A leucine on a β-strand of the target, a putative quinol monooxygenase from Streptosporangiales, offered a hydrophobic foothold beside an aspartate and a short, polar loop. Together with neighbouring helices and strands, these formed the site approached by a 122-residue nanobody.

Target sequence: MLIVIGTGRPLPERREEFLRAAQAMAEATRGDAGCLSYGFLGSIDDDTVVSLEVWTDRAALDAHLEHPHTRDFLSHAARLTDGTSDLAVYDAHRTDHPAQSADAG

Starting nanobody sequence: QVQLQESGGGLVQAGGSLRLSCAVSGSKHPILEMGWYRQAPGKQREFVASINIIGGTKYRDSVKGRFTISRDNAKNTVYLQMNSLKPEDTAVYYCNAADMETLGRGDDGGYWGQGTQVTVSS

Computed backbone of the complex, before any changes:
């Protein structure tokens, strides 16, 4: 199981455009094979937008990242942010689901 | 096999500009981060700039405001626009790319190009 955390700061004048694109991306991505969870969250401390994603395995995440609409969104989003964006990928399992951890990876 | 092909190096006078390119081919996994390192004779290889798949950038302090890194996701290619070049920028510039397995390892991991020479004359 993979957890993906993305962070980005939309340019103030482009924030509404970024949020619309992010909502459309989340709706499309929830239908992707192996997507267990996908959503965008706003920071309460500043204007940072966070993506929180859960994927069944590396093959599912790789396939998602190779989709043309994903590549197009990531390029579009990069132009709408201030260049401080970061992406972290964690190999993880839920400790309250011990019977399934052997297939996580 | 993952291959990195650098281009755009050369000889330029101080204050001039160069644009480096690096194309990644043969990858079976998405490339999450691409960047540039440089090495002058007798010195350790040093970080110059990086860009991740979502457009986040990092720069060595000595190049901020002079160098700009960019990425074309469709071509899987990274660029380094180098302006206001100084003799101190003279080095072999190496392209680096990292996937999920090698991300965050700096110059100890990922895939490396063979390098392109940049020479800045005073």
């Amino acid at each position: 199981m993979l957890i993906v955390i993305g962070t980005g700061r939309p340019l103030p004048e482009r924030r509404e455009e970024f949020l619309r694109a992010a909502q459309a991306m989340a709706e499309a991505t929830r239908g992707d094979a192996g997507c267990l969870s996908y959503g965008f969250l706003g920071s309460i401390d500043d204007d940072t937008v966070v993506s929180l994603e859960v994927w069944t395995d590396r093959a599912a995440l790789d396939a998602h990242l190779e989709h043309p609409h994903t590549r197009d969104f990531l390029s579009h989003a990069a132009r709408l942010t201030d260049g401080t964006s970061d992406l972290a990928v964690y190999d993880a399992h839920r400790t309250d689901h011990p019977a399934q951890s052997a297939d996580a990876g | 096999q993952v291959q990195l092909q650098e281009s755009g190096g050369g000889l330029v006078q101080a204050g001039g500009s160069l644009r480096l390119s690096c194309a990644v081919s043969g990858s079976k996994h998405p490339i999450l981060e691409m960047g540039w390192y440089r090495q002058a004779p007798g010195k350790q290889r040093e970080f110059v700039a990086s860009i991740n798949i979502i457009g986040g950038t990092k720069y060595r302090d000595s190049v901020k405001g002079r160098f700009t890194i960019s990425r074309d996701n469709a071509k899987n290619t990274v660029y380094l626009q180098m302006n206001s070049l100084k003799p101190e920028d003279t080095a072999v510039y190496y392209c680096n790319a990292a996937d999920m397995e090698t991300l965050g390892r700096g110059d100890d991991g990922g895939y490396w190009g063979q390098g392109t020479q940049v020479t800045v004359s005073s």

All structures and binding outcomes described here were computational estimates, and none was measured. Numbering is sequential along each chain and follows no antibody scheme.

In the starting model, the binder's CDR2 met that leucine, Leu87, along with target Leu74, Gly83, Ser85 and Asp86. CDR1 lay against the helix bearing target Asp62, Leu65 and Glu66, while Met100 of CDR3 reached target Leu61 and Val89. Each variant was made from and compared with the baseline, the best design up to that point.

## Variant G56Q

G56Q placed glutamine at binder Gly56, a CDR2 residue that only grazed target Gly83 and Ser85. Predicted binding deteriorated sharply, and the starting design remained the baseline. No reliable pose emerged. Glycine fits tight spaces and permits unusual backbone angles, and the loop may have depended on either property.

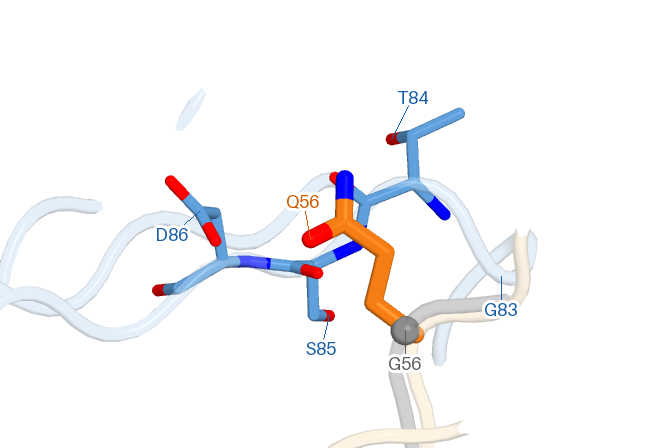
G56Q laid onto the earlier design's pose, with the old residue in gray, the new side chain in orange and target Gly83, Thr84, Ser85 and Asp86 in blue. Each close-up shows one of several predicted models, with close polar atoms joined by dashes; the discussion ignores those that don't recur across predictions.

## Variant I53L

Binder Ile53, in CDR2, rested against Leu74 on a target helix. Introducing I53L was predicted to weaken binding, and the mutation was dropped. The variant could not be placed with confidence. Since the two residues are isomers, the position of the side-chain branch probably mattered more than hydrophobicity.

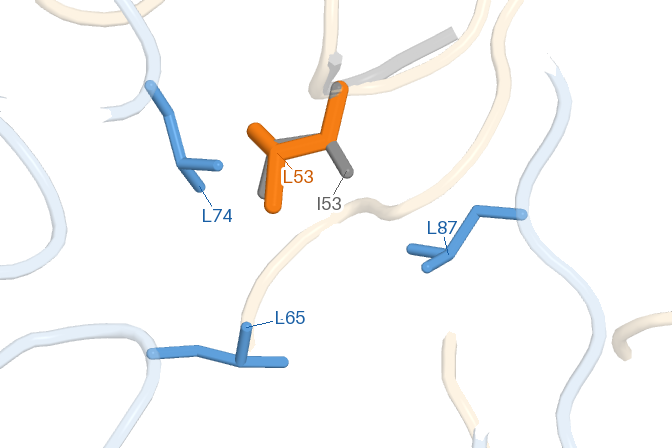
I53L with target Leu65, Leu74 and Leu87.

## Variant I54H

I54H put histidine in place of CDR2 Ile54, which lay against target Leu74, Ser85, Asp86 and Leu87. Of the two designs, the baseline was by far the better predicted binder and was kept. The variant's pose was uncertain, but a flat, polar ring plausibly suited the two target leucines poorly.

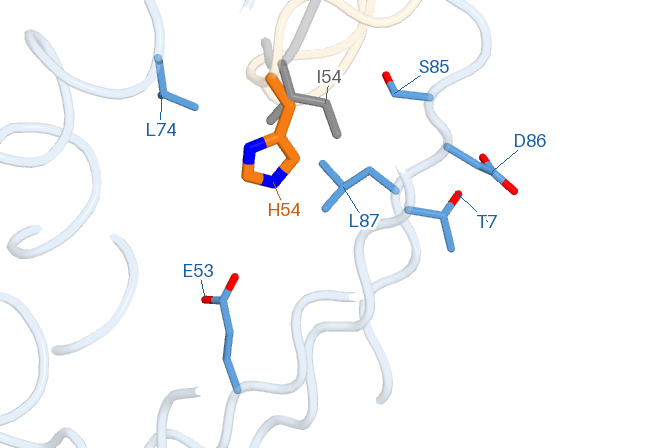
I54H with target Thr7, Glu53, Leu74 and Ser85 to Leu87.

## Variant I54T

I54T exchanged the same isoleucine, lodged between target Leu74 and Leu87, for threonine. Modelled binding deteriorated, so isoleucine stayed. No dependable pose was obtained. Threonine preserves β-branching but is shorter and carries a hydroxyl, which suggested that branching could not make up for lost nonpolar surface.

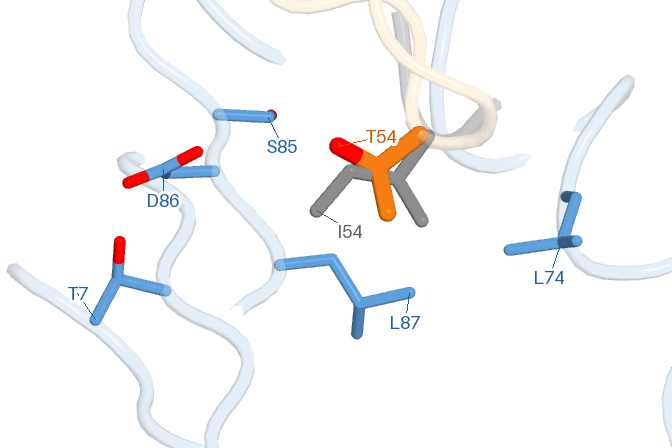
I54T with target Thr7, Leu74 and Ser85 to Leu87.

## Variant L103V

Binder Leu103, in CDR3, had no consistent contact with the target. With L103V, binding was expected to stay about the same, and the baseline was retained. Valine made no lasting contact either, so shortening this side chain probably removed little from the interface.

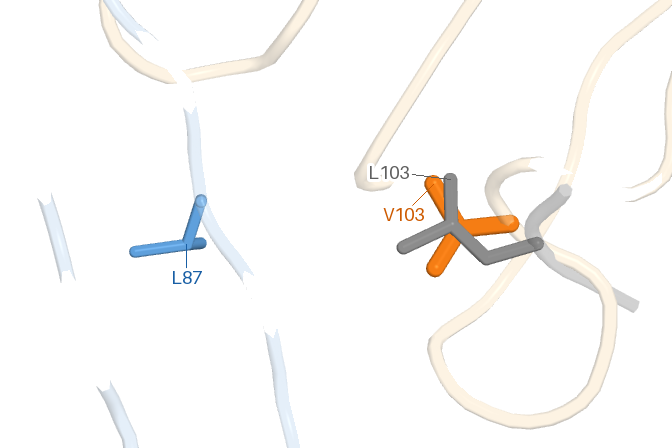
L103V with target Leu87.

## Variant P30M

P30M replaced CDR1 Pro30, which sat against target Asp62, Leu65 and Glu66. The baseline was the better predicted binder of the pair, and methionine was not adopted. The variant had no well-defined placement. A long, flexible side chain may have been difficult to accommodate so near the helix.

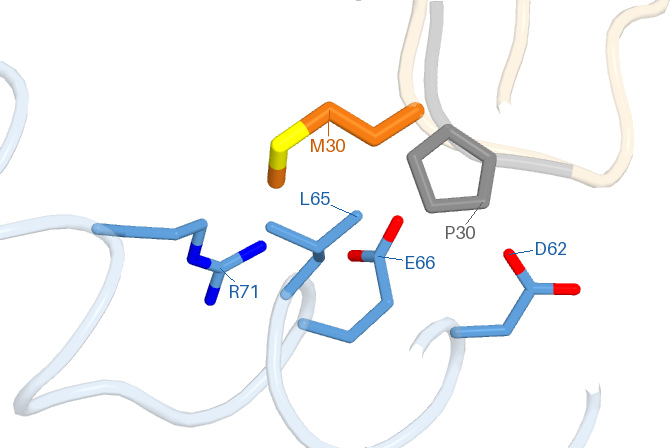
P30M with target Asp62, Leu65, Glu66 and Arg71.

## Variant I54F

I54F introduced phenylalanine where binder Ile54 met target Leu74 and the stretch from Ser85 to Leu87. Computed binding deteriorated greatly, leaving the baseline in place. No trustworthy pose was found. Hydrophobicity alone appeared insufficient, perhaps because the rigid ring was too broad for the space.

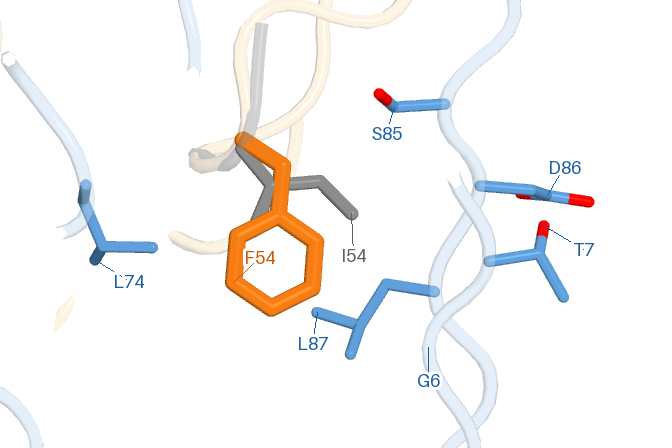
I54F with target Gly6, Thr7, Leu74 and Ser85 to Leu87.

## Variant P30A

P30A substituted alanine for the binder proline that touched target Asp62, Leu65 and Glu66. The mutation was predicted to improve binding, and this variant became the baseline. Ala30 kept the contact with Leu65 and formed a backbone hydrogen bond to Asp62, against which binder His29 now also packed. Proline lacks an amide hydrogen, so alanine probably supplied a donor for the carboxylate. Methionine could have done likewise, which suggested that small size mattered too.

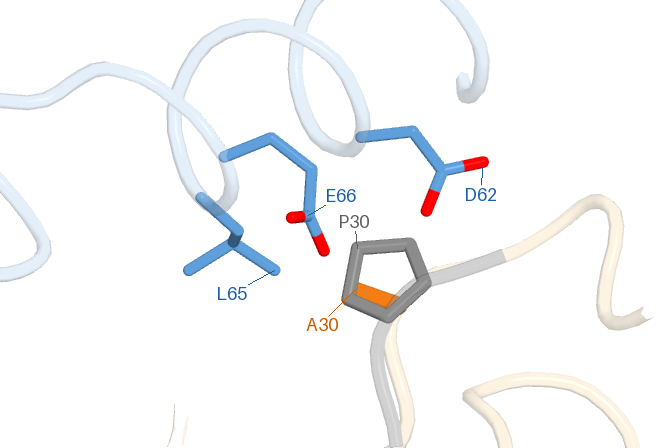
P30A with target Asp62, Leu65 and Glu66.

## Variant G56K

On the baseline carrying P30A, G56K put lysine at the CDR2 glycine that skimmed target Gly83 and Ser85. Of the two, the baseline was predicted to bind far better and was retained. The variant adopted a different pose, in which Lys56 lay against target Asp62 and formed a salt bridge with it. That ion pair apparently did not compensate for losing the original arrangement, which may have required glycine.

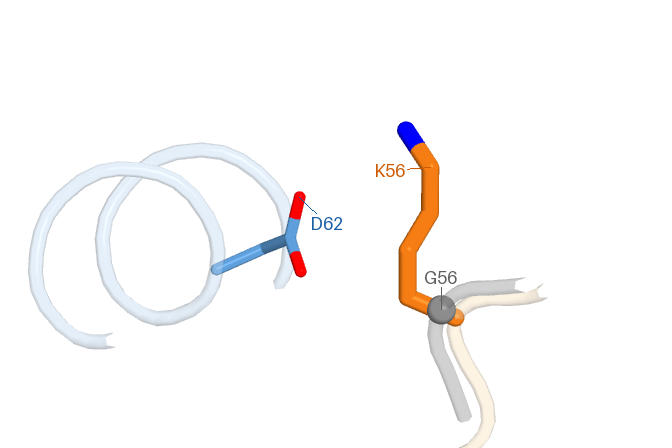
G56K with target Asp62, the earlier binder being laid onto the new pose.

## Variant I54L

I54L shifted the side-chain branch of binder Ile54, which contacted target Leu74, Ser85, Asp86 and Leu87. Predicted binding improved, and the mutation joined P30A in the baseline. Leu54 still lay along Ser85, Asp86 and Leu87 but no longer packed against Leu74. The contacts alone did not explain the gain, although leucine may have fitted the strand more comfortably while preserving aliphatic bulk.

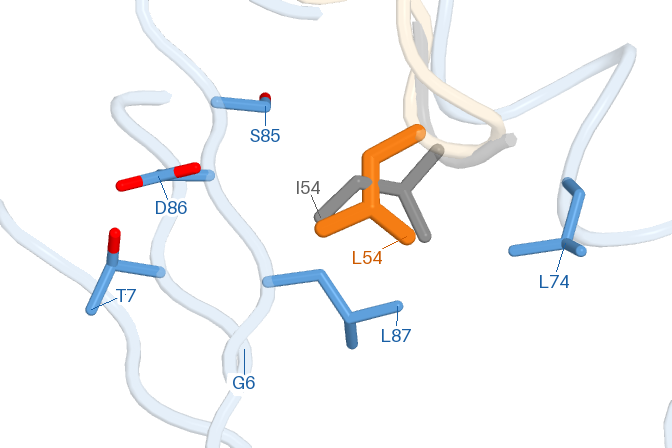
I54L with target Gly6, Thr7, Leu74 and Ser85 to Leu87.

## Variant L54G

L54G removed the binder side chain now covering target Ser85, Asp86 and Leu87. This was expected to weaken binding severely, and Leu54 was kept. The model gave no secure pose. Glycine presumably left a gap at the interface and loosened a loop that already held two consecutive glycines.

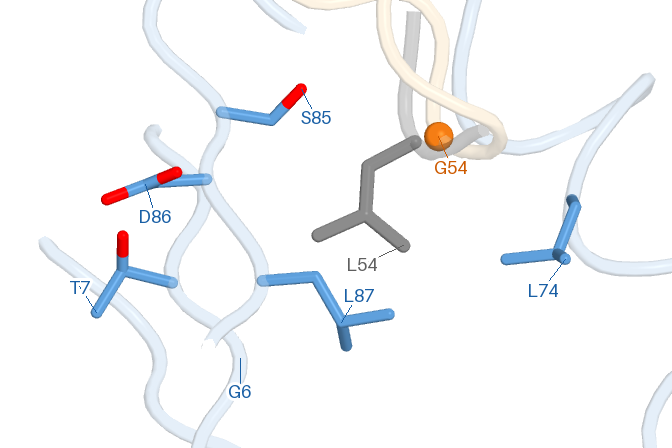
L54G with target Gly6, Thr7, Leu74 and Ser85 to Leu87.

## Variant L103W

L103W enlarged CDR3 Leu103, which in this baseline just brushed target Leu87. Neither design was clearly the better predicted binder, so leucine stayed. Trp103 lay against target Leu87 and Val89, while binder Ala30 gained contact with target Glu66 and binder Met100 made a backbone hydrogen bond to target Arg58. Why these added contacts brought no clear benefit was not apparent.

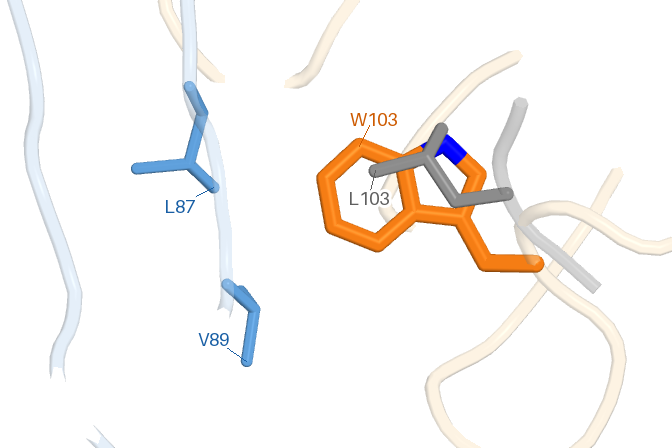
L103W with target Leu87 and Val89.

## Variant G55V

G55V placed valine at CDR2 Gly55, which made only glancing contact with target Ala78 and Gly83. Modelled binding deteriorated steeply, and the mutation was discarded. The variant could not be positioned reliably. A β-branched side chain may have crowded the target or strained the turn of the loop.

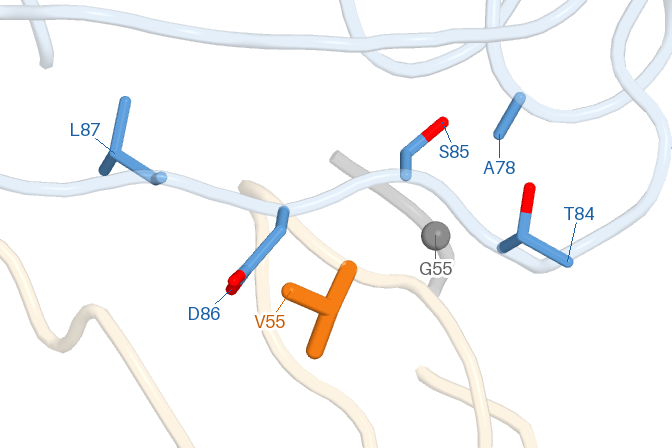
G55V laid onto the earlier design's pose, with target Ala78 and Thr84 to Leu87.

## Variant G56M

G56M introduced methionine at binder Gly56, at the margin of target Gly83 and Ser85. The mutation was predicted to weaken binding greatly and was not carried forward. No convincing pose resulted. Polar, charged and nonpolar replacements had now fared alike, pointing to a need for glycine's size or backbone freedom, although all three were long side chains.

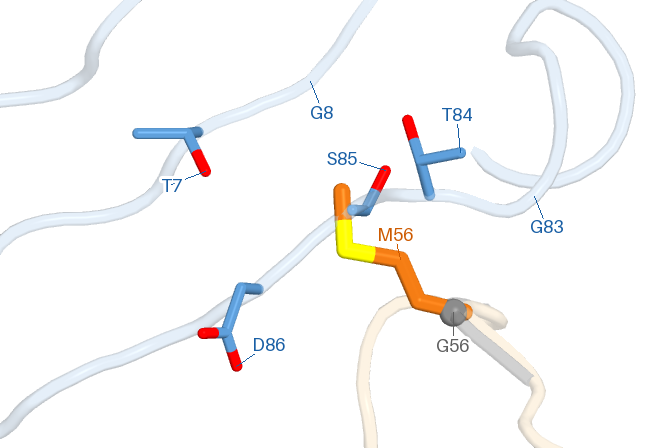
G56M laid onto the earlier design's pose, with target Thr7, Gly8 and Gly83 to Asp86.

## Variant I53V

I53V trimmed one carbon from binder Ile53, which leaned on target Leu74. The predictions favored neither design, and the baseline stood. Val53 touched target Leu74 and Leu87 only lightly. Set beside the earlier I53L variant, this suggested that β-branching, shared by valine and isoleucine, mattered more here than side-chain volume.

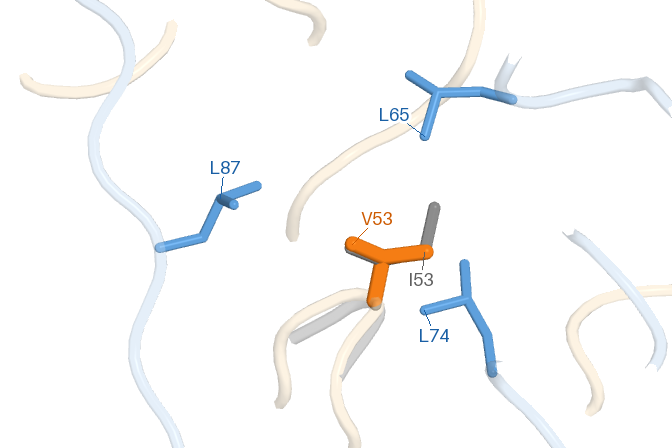
I53V with target Leu65, Leu74 and Leu87.

## Variant T57N

Binder Thr57, in CDR2, shared a backbone-to-backbone hydrogen bond with target Gly83. After T57N, computed binding remained comparable, and threonine was retained. Asn57 made the same bond. Because only main-chain atoms took part, an exchange between small polar side chains probably mattered little.

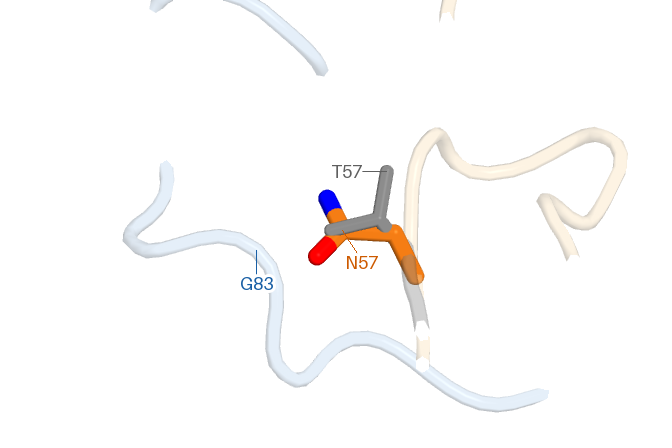
T57N with target Gly83.

## Variant G55S

G55S introduced serine at binder Gly55, which lay just within reach of target Ala78 and Gly83. Binding was predicted to improve, and the mutation entered the baseline alongside P30A and I54L. Ser55 now sat against Ala78 on the target helix. A small, unbranched side chain seemed able to fill a space that could not accept valine. No hydrogen bond from its hydroxyl to the target was evident.

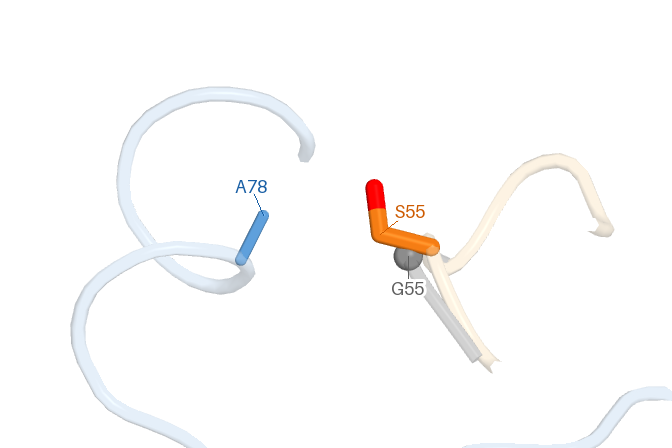
G55S with target Ala78.

## Variant L32G

L32G removed the side chain of CDR1 Leu32, which in this baseline rested on target Leu87. Of the two, the baseline was much the stronger predicted binder and was kept. Gly32 had no persistent target contact, and CDR3 was affected as well. Binder Met100 lost its packing against target Arg58 and Leu61, instead touching Leu65 and making a backbone hydrogen bond to Arg58, while binder Glu101 ceased to pack against that arginine. Leu32 therefore probably both covered Leu87 and helped to position CDR3.

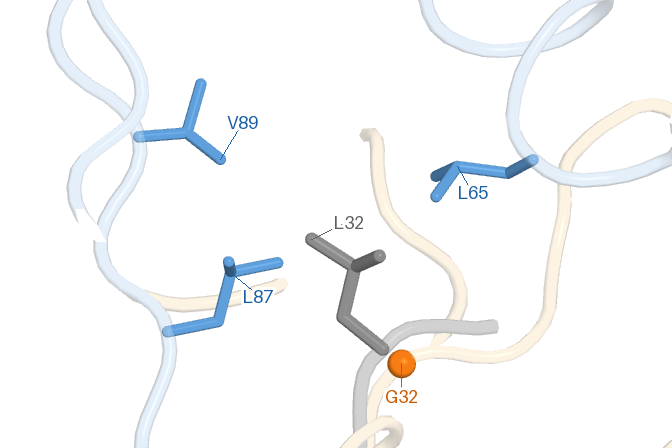
L32G with target Leu65, Leu87 and Val89.

## The resulting design and the target's preferences

The best design overall carried P30A/I54L/G55S. It was predicted to bind far better than the starting nanobody, although its interface was modelled with only moderate confidence.

Final nanobody sequence: QVQLQESGGGLVQAGGSLRLSCAVSGSKHAILEMGWYRQAPGKQREFVASINILSGTKYRDSVKGRFTISRDNAKNTVYLQMNSLKPEDTAVYYCNAADMETLGRGDDGGYWGQGTQVTVSS

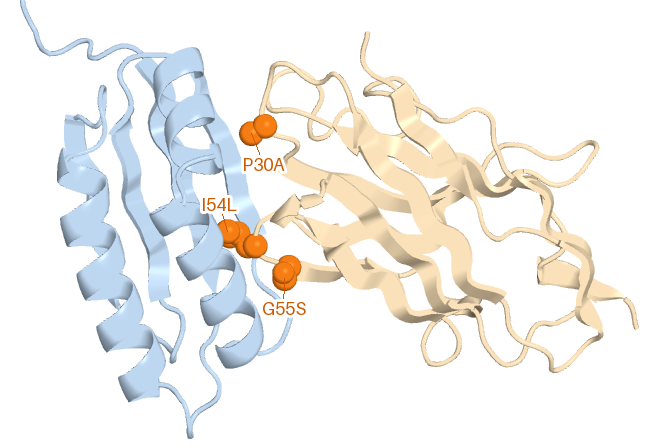
The whole final complex, with the target in pale blue, the binder in pale orange and the side chains of P30A/I54L/G55S as orange spheres.

In this model, binder His29 and the backbone of Ala30 were hydrogen-bonded to target Asp62. Target Arg58 made a hydrogen bond with His29 and salt bridges with binder Asp99 and Glu101, while binder Met100 lay across target Arg58, Leu61 and Val89. In CDR2, Asn52 was hydrogen-bonded to target Asp86 and the Ser85 backbone, and Thr57 to the backbone of target Gly83. The roles of His29, Asn52, Asp99, Met100 and Glu101 rested on the modelled contacts alone, since none was mutated.

The predictions favored a binder with medium-sized aliphatic side chains facing target Leu74 and Leu87: leucine at positions 32 and 54, and β-branched isoleucine or valine at 53. Around these they favored small residues, namely alanine with its free backbone amide at 30, serine at 55 and glycine at 56. Positions 57 and 103 tolerated the replacements tried without clear gain. The predictions argued against methionine at 30, leucine at 53, aromatic or polar residues at 54, valine at 55, long side chains at 56, and removal of the side chain at either 32 or 54.